# Nanobody variants against an AA1-like domain-containing protein

The target, an AA1-like domain-containing protein: MKFSAVVALAASASAATLQKKQALDYPIGNFVASCIPHSTYCSYNFTVTSDPSLPASHCGAFIQGPDVLPNVTAGSCPDNVAYTWSATRTEEGGLDFAIWYAFNSRSNITYCHSVAADEILTENHGAVSDERYIGPANFTASVLNCNVA

The starting nanobody, numbered sequentially along its chain: DVQLVESGGGLVQPGGSLRLSCAASGFTSRILIMGWFRQAPGKEREFIGAIMFVFDKAYYAVSEKGRFTISRDNSKNTLYLQMNSLRPEDTAVYYCAALAAIPGLERGKVSDYWGQGTLVTVSS

The predicted pose of the binder on its target:
Amino acid sequence: MKFSAVVALAASASAATLQKKQALDYPIGNFVASCIPHSTYCSYNFTVTSDPSLPASHCGAFIQGPDVLPNVTAGSCPDNVAYTWSATRTEEGGLDFAIWYAFNSRSNITYCHSVAADEILTENHGAVSDERYIGPANFTASVLNCNVA
Amino acid sequence: DVQLVESGGGLVQPGGSLRLSCAASGFTSRILIMGWFRQAPGKEREFIGAIMFVFDKAYYAVSEKGRFTISRDNSKNTLYLQMNSLRPEDTAVYYCAALAAIPGLERGKVSDYWGQGTLVTVSS
């Protein structure tokens, strides 16, 4: 037990060192989500930084609403195709944001953030309403915030 | 200080073509979307289409049937609307609009910007 355990601990220290290089948090910047007036389209725009020594990646979607911010199942980031993100509306009127970076087919770590219902404004103009995000422009997506099965 | 200025409107015969331009100036923040709308007399403003800058791709109203093409010149910060096979029902004031992020704010707010419009008249 004891010599084999010592070797295993050394290997574990190496794995822990590699694990420390992977961010637990992805800063999300300039998060904008709104439905376009006089249109059936809504848009999402934001930046993501997984490595602070690298330039931020730009992500978004231009997608049919109308009037309410739609789900995005597999959003893209044109300047870094390794990112995929999602936005999923909750029953309470909020939005579950998730993003992941595909290192390979086995290295998918999901980072999450929950947008509360009071961070999405519904503006009414008689029979027409338009949704937009009014929460913090910057937030952190974290592995610790993923609570989906 | 922020301005959107449309140009290129005028009188054109049915079946003709026009190219509208929209010059954007004075923006200190990132423009996210630029687009075209129109308003005919007695009608509500109608979305034509927009370019989402992050994709550099044009998106058109569901009702658009392919006569209009939106493009931009990033080096000049200019949006274009190419209109072909024009019909009398295309007569309207054409508006350029932009959606830009508000710099320095903690909240994810944007500002809408609108030009003054350019009149297109399609008539014999």

All structures and binding outcomes here come from computed models of the complex, not from measurements.

## L32Y and G108Y

What happens when the binder's Leu32 in CDR1 and Gly108 in CDR3 both become tyrosine, in a starting design with no reliable pose to show their contacts?

The mutant is predicted to bind worse than the start. It has no dependable placement either, so the effect of each new ring is unknown.

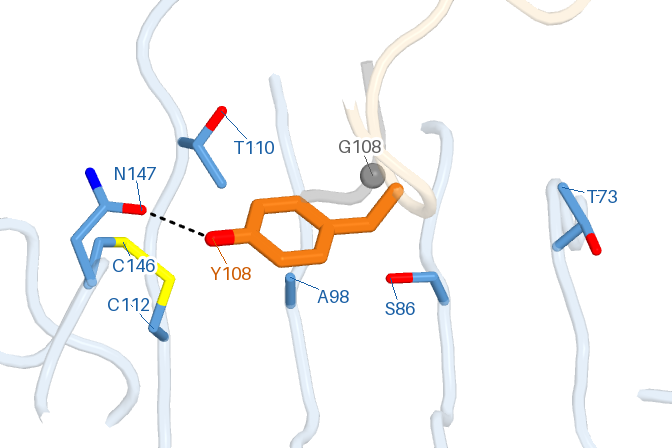
G108Y, with the old binder laid onto the new pose, shows the old residue in gray, the new in orange, and target residues including Ser86, Ala98 and Thr110 in blue. Throughout, dashed lines are the polar contacts of just the one model drawn; the discussion ignores those that don't recur across predictions.

## M52D and R107K

How does the start fare with aspartate for Met52 in CDR2 and lysine for Arg107 in CDR3?

Computed binding goes down. M52D puts a charge in place of a hydrophobic side chain, but the pose stays uncertain and neither swap can be singled out.

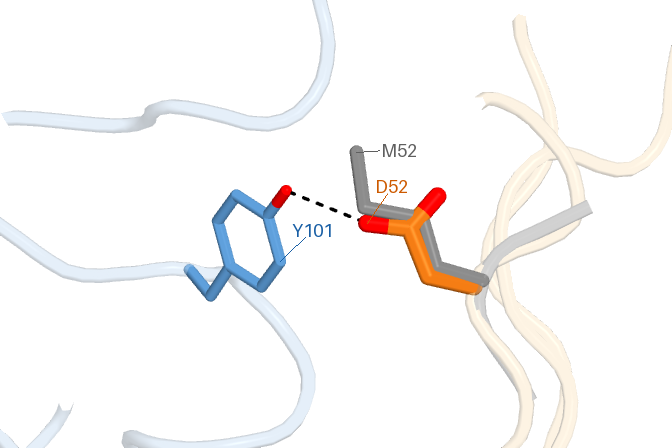
M52D near target Tyr101, with the old binder laid onto the new pose.

## F55W

What if the binder's Phe55 in CDR2 grows into tryptophan?

This mutant is a poorer predicted binder than the start. The larger ring brings no settled pose, leaving no contacts to explain the result.

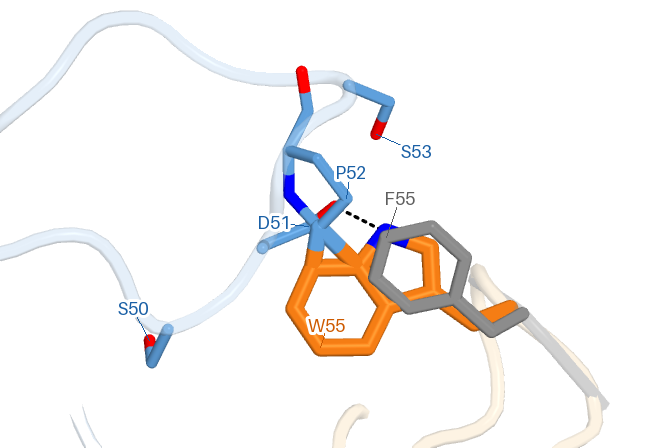
F55W near target Asp51, Pro52 and Ser53, with the old binder overlaid on the new pose.

## M52S and R107K

What does a small, polar serine at the binder's Met52 do alongside R107K?

The pair is expected to reduce affinity relative to the start. The binder's placement remains unresolved, and either swap could be responsible.

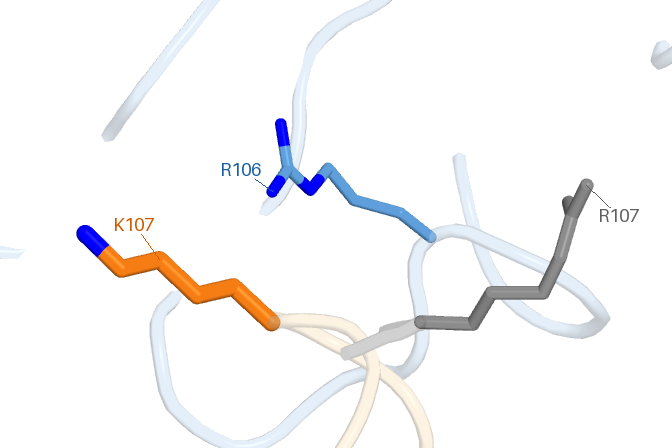
R107K near target Arg106, with the old binder laid onto the new pose.

## Y59Q and R107W

What follows when the binder gives up a ring at Tyr59 in CDR2 and gains one at Arg107?

Predicted binding falls below that of the start. The modelled complex is too uncertain to show why.

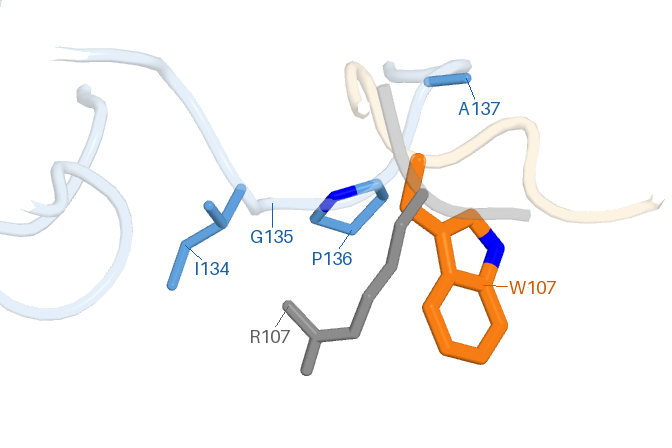
R107W beside target Ile134, Gly135, Pro136 and Ala137.

## R30H and L32M

How does the binder respond to two CDR1 swaps, histidine for Arg30 and methionine for Leu32?

It is predicted to bind worse, with no trustworthy pose to interpret. The start remains the best design so far.

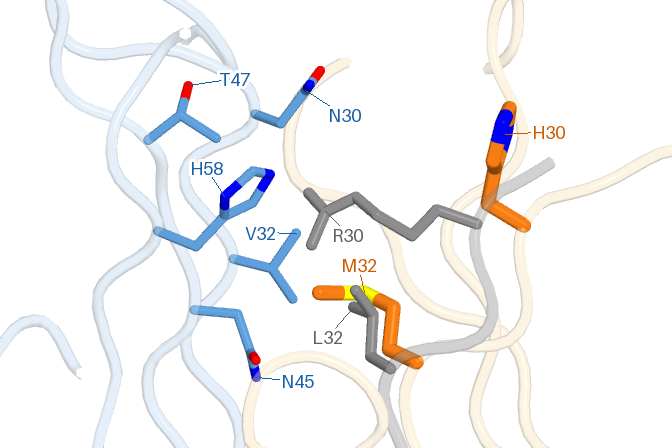
R30H and L32M with target Asn30, Val32, Asn45, Thr47 and His58.

## V54L

What comes of lengthening the binder's Val54 in CDR2, whose contacts are unknown, to leucine?

Computed binding goes up, and V54L is carried forward. The binder now has a credible pose, with Leu54 against target His58, Cys59 and Gly60 on a strand and Pro78 in a loop. Leucine's extra reach probably lets it cover a patch that valine cannot fill.

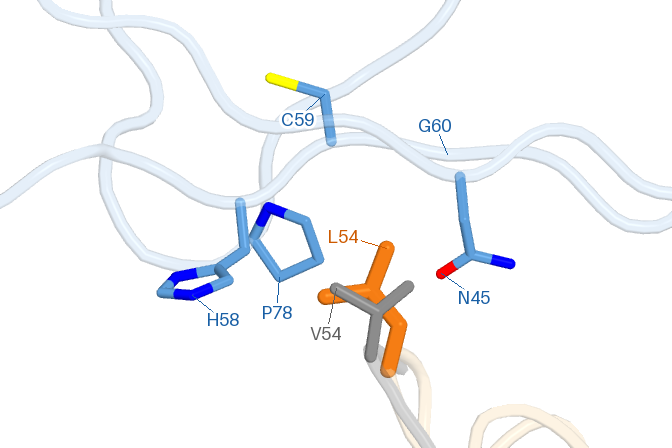
V54L with target His58, Cys59, Gly60 and Pro78.

## I33A and R107K

In the V54L design, Ile33 in CDR1 rests against target Phe62, and Arg107 hydrogen-bonds to the backbone of target Ile134. What if they become alanine and lysine?

The mutant is a far poorer predicted binder than the best design so far, and its pose becomes unreliable. Alanine may be too short to reach Phe62, or lysine may miss the hydrogen bond, but the two effects cannot be separated.

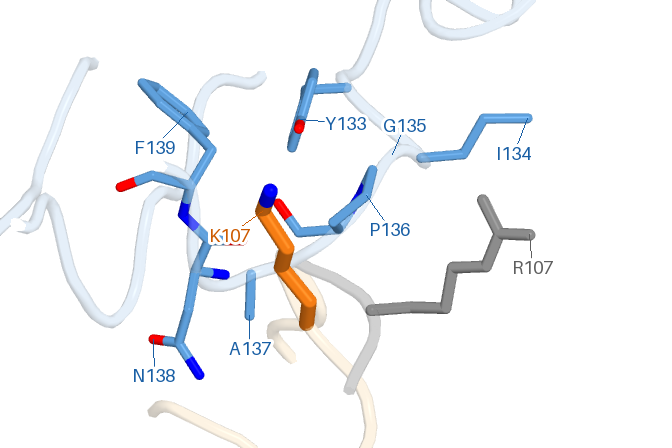
R107K near target Ile134, Gly135 and Pro136, with the mutant laid onto the earlier design's pose.

## M52D

Met52 of the V54L design lies across target Gly60, Ala61 and Phe62. What does aspartate do there as a single swap?

Computed binding drops sharply, and the binder no longer has a clear placement. A likely reason is that this design depends on methionine's nonpolar contact with the strand, which a short, charged side chain replaces poorly.

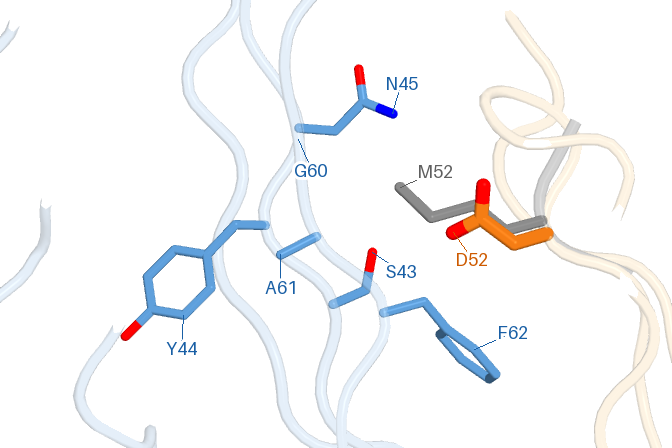
M52D with target Asn45, Gly60, Ala61 and Phe62.

## Y59V

The binder's Tyr59 sits against target Tyr41 and Phe62. How does valine compare?

The mutant is predicted to bind much worse than the V54L design, and no firm pose emerges. Valine is hydrophobic, but probably too small to span the target's aromatic rings.

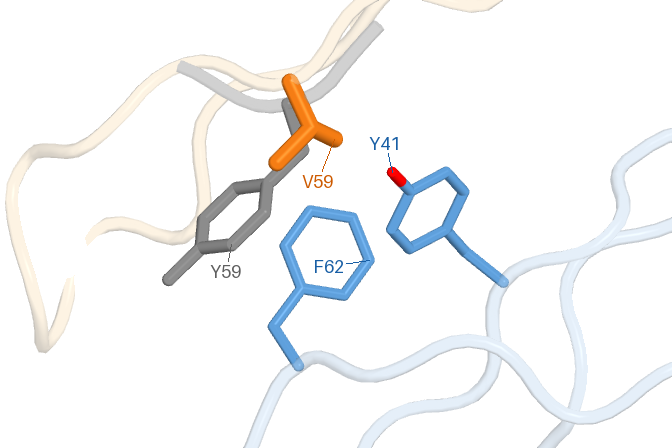
Y59V with target Tyr41 and Phe62.

## Y59F

What about phenylalanine, which removes only the hydroxyl from the binder's Tyr59 beside target Tyr41 and Phe62?

This swap is also expected to reduce affinity greatly, and the pose turns uncertain. A ring alone seems insufficient, although tyrosine's packing contacts do not explain why the hydroxyl matters.

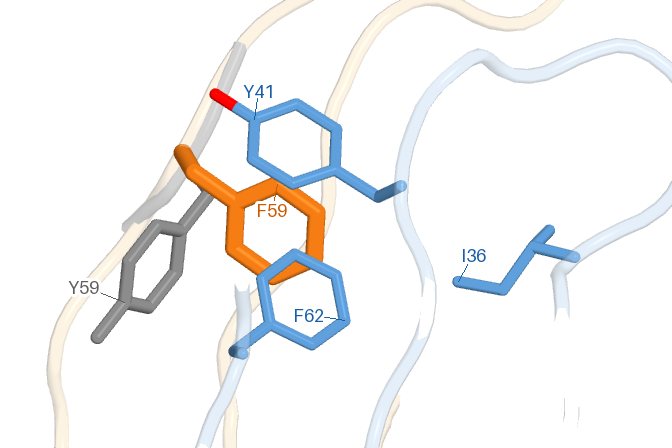
Y59F near target Ile36, Tyr41 and Phe62, with the mutant overlaid on the earlier design's pose.

## L54H

The binder's Leu54 touches target His58, Cys59, Gly60 and Pro78. What happens with histidine in its place?

Computed binding goes far down, so leucine stays. The mutant cannot be placed with confidence. Since both valine and histidine trail leucine, the patch seems to favor length together with a nonpolar, aliphatic surface.

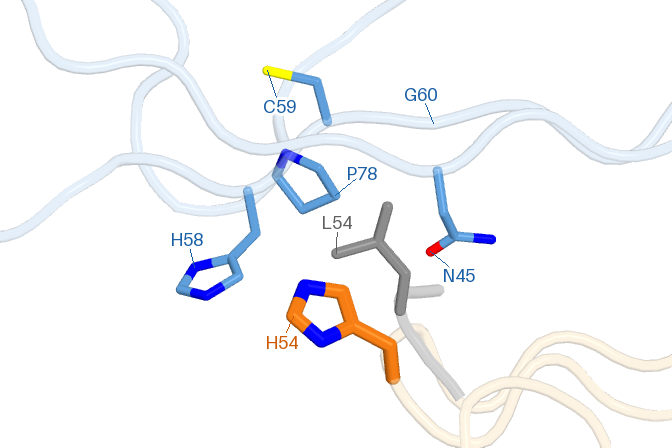
L54H near target His58, Cys59, Gly60 and Pro78, with the mutant laid onto the earlier design's pose.

## I33V

What is the effect of trimming the binder's Ile33, which contacts target Phe62, to valine?

The mutant is a far better predicted binder, and I33V joins V54L in the best design so far. Val33 still meets target Phe62, and the binder's Ala50 now reaches that ring too, while its Leu32 loses contact with target Val32. Removing one methyl group may let the binder settle more closely around Phe62 while keeping hydrophobic contact.

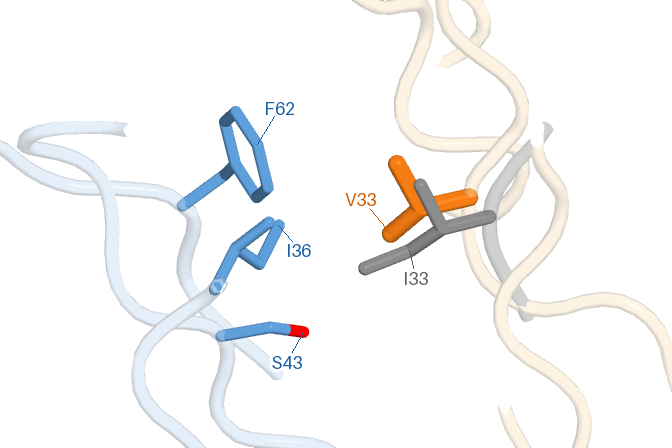
I33V with target Ile36, Ser43 and Phe62.

## L105H and G108E

In the binder's CDR3, Leu105 only grazes target Ala137, and Gly108 shares a backbone hydrogen bond with target Gly135. How do histidine and glutamate fare in their places?

The mutant is predicted to bind far worse than the best design so far. His105 makes no lasting target contact. Glu108 hydrogen-bonds to target Asn30 and lies against it and Ala137, and the binder's Leu32 regains target Val32, but the bond to Gly135 is gone. Glycine may allow a loop shape that this backbone pairing needs, though neither swap is tested alone.

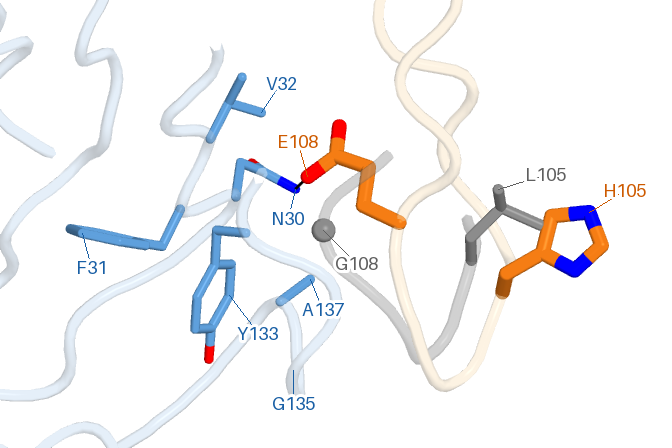
L105H and G108E with target Asn30, Val32, Gly135 and Ala137.

## L105S and D112I

The binder's Leu105 brushes target Ala137, and its Asp112, also in CDR3, lightly touches target Pro37 and Arg132. What if they become serine and isoleucine?

The pair is expected to enhance affinity, and both swaps are carried forward. Ser105 has no steady partner, while Ile112 rests on target Pro37. The binder's Leu99, Lys109 and Trp114 gain contacts with target Ile36, Ile134 and His38 respectively, and its Ala50 leaves Phe62. A nonpolar side chain plausibly suits the proline ring better than aspartate does, but serine could also contribute by changing how the loop sits.

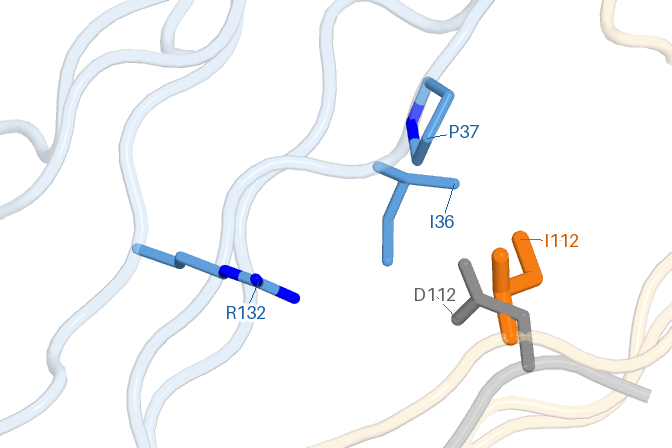
D112I with target Ile36, Pro37 and Arg132.

## M52D alongside I33V, V54L, L105S and D112I

In the best design so far, Met52 still covers target Gly60, Ala61 and Phe62. What does aspartate do in this setting?

Computed binding is about the same, and methionine stays. Asp52 keeps only the contact with Phe62. The binder's Arg30 gains a hydrogen bond to target Asn45 and its Leu32 meets target Val32, while its Leu99 and Ile112 lose target Ile36 and Pro37. The same swap is very costly with V54L alone, so the other swaps may give the interface enough support to rearrange around it.

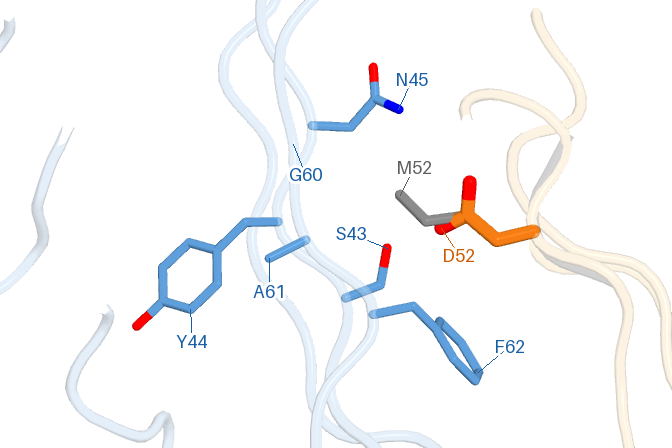
M52D with target Ser43, Asn45, Gly60, Ala61 and Phe62.

## What does this target want from a binder?

The best design overall carries I33V, V54L, L105S and D112I. It has a confidently modelled interface and is predicted to bind far better than the start.

Its sequence: DVQLVESGGGLVQPGGSLRLSCAASGFTSRILVMGWFRQAPGKEREFIGAIMFLFDKAYYAVSEKGRFTISRDNSKNTLYLQMNSLRPEDTAVYYCAALAAIPGSERGKVSIYWGQGTLVTVSS

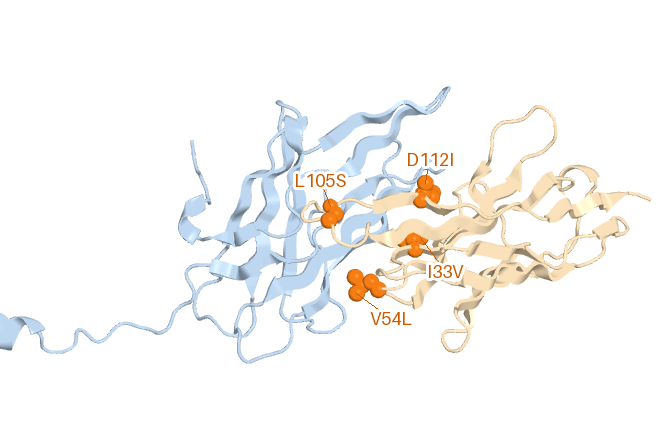
The whole final complex, with the target in pale blue, the binder in pale orange and the side chains that differ from the start as orange spheres.

The predictions favor well-fitted nonpolar side chains along the target strand from His58 to Phe62. On the binder, that means valine at 33 against Phe62, leucine at 54 reaching toward Pro78, and Met52 and Phe55 over Gly60 and Ala61. Position 59 does best with tyrosine against target Tyr41 and Phe62.

The target's loops hold much of the rest. Its Ile36, Pro37 and His38 meet the binder's hydrophobic Leu99, Ile112 and Trp114, with framework Phe37, Arg45 and Phe47 also engaging His38. Target Gly135 and Ala137 pair backbone to backbone with the binder's Gly108 and Glu106, while binder position 105 can be small and polar.

The predictions disfavor valine or histidine at binder position 54, valine or phenylalanine at 59 and, without a reliable pose to explain it, tryptophan at 55. Alanine at 33 and large side chains at 108 also look risky, though they appear only in paired swaps. Aspartate at 52 is neutral at best, and seems tolerable only when the rest of the interface is well supported.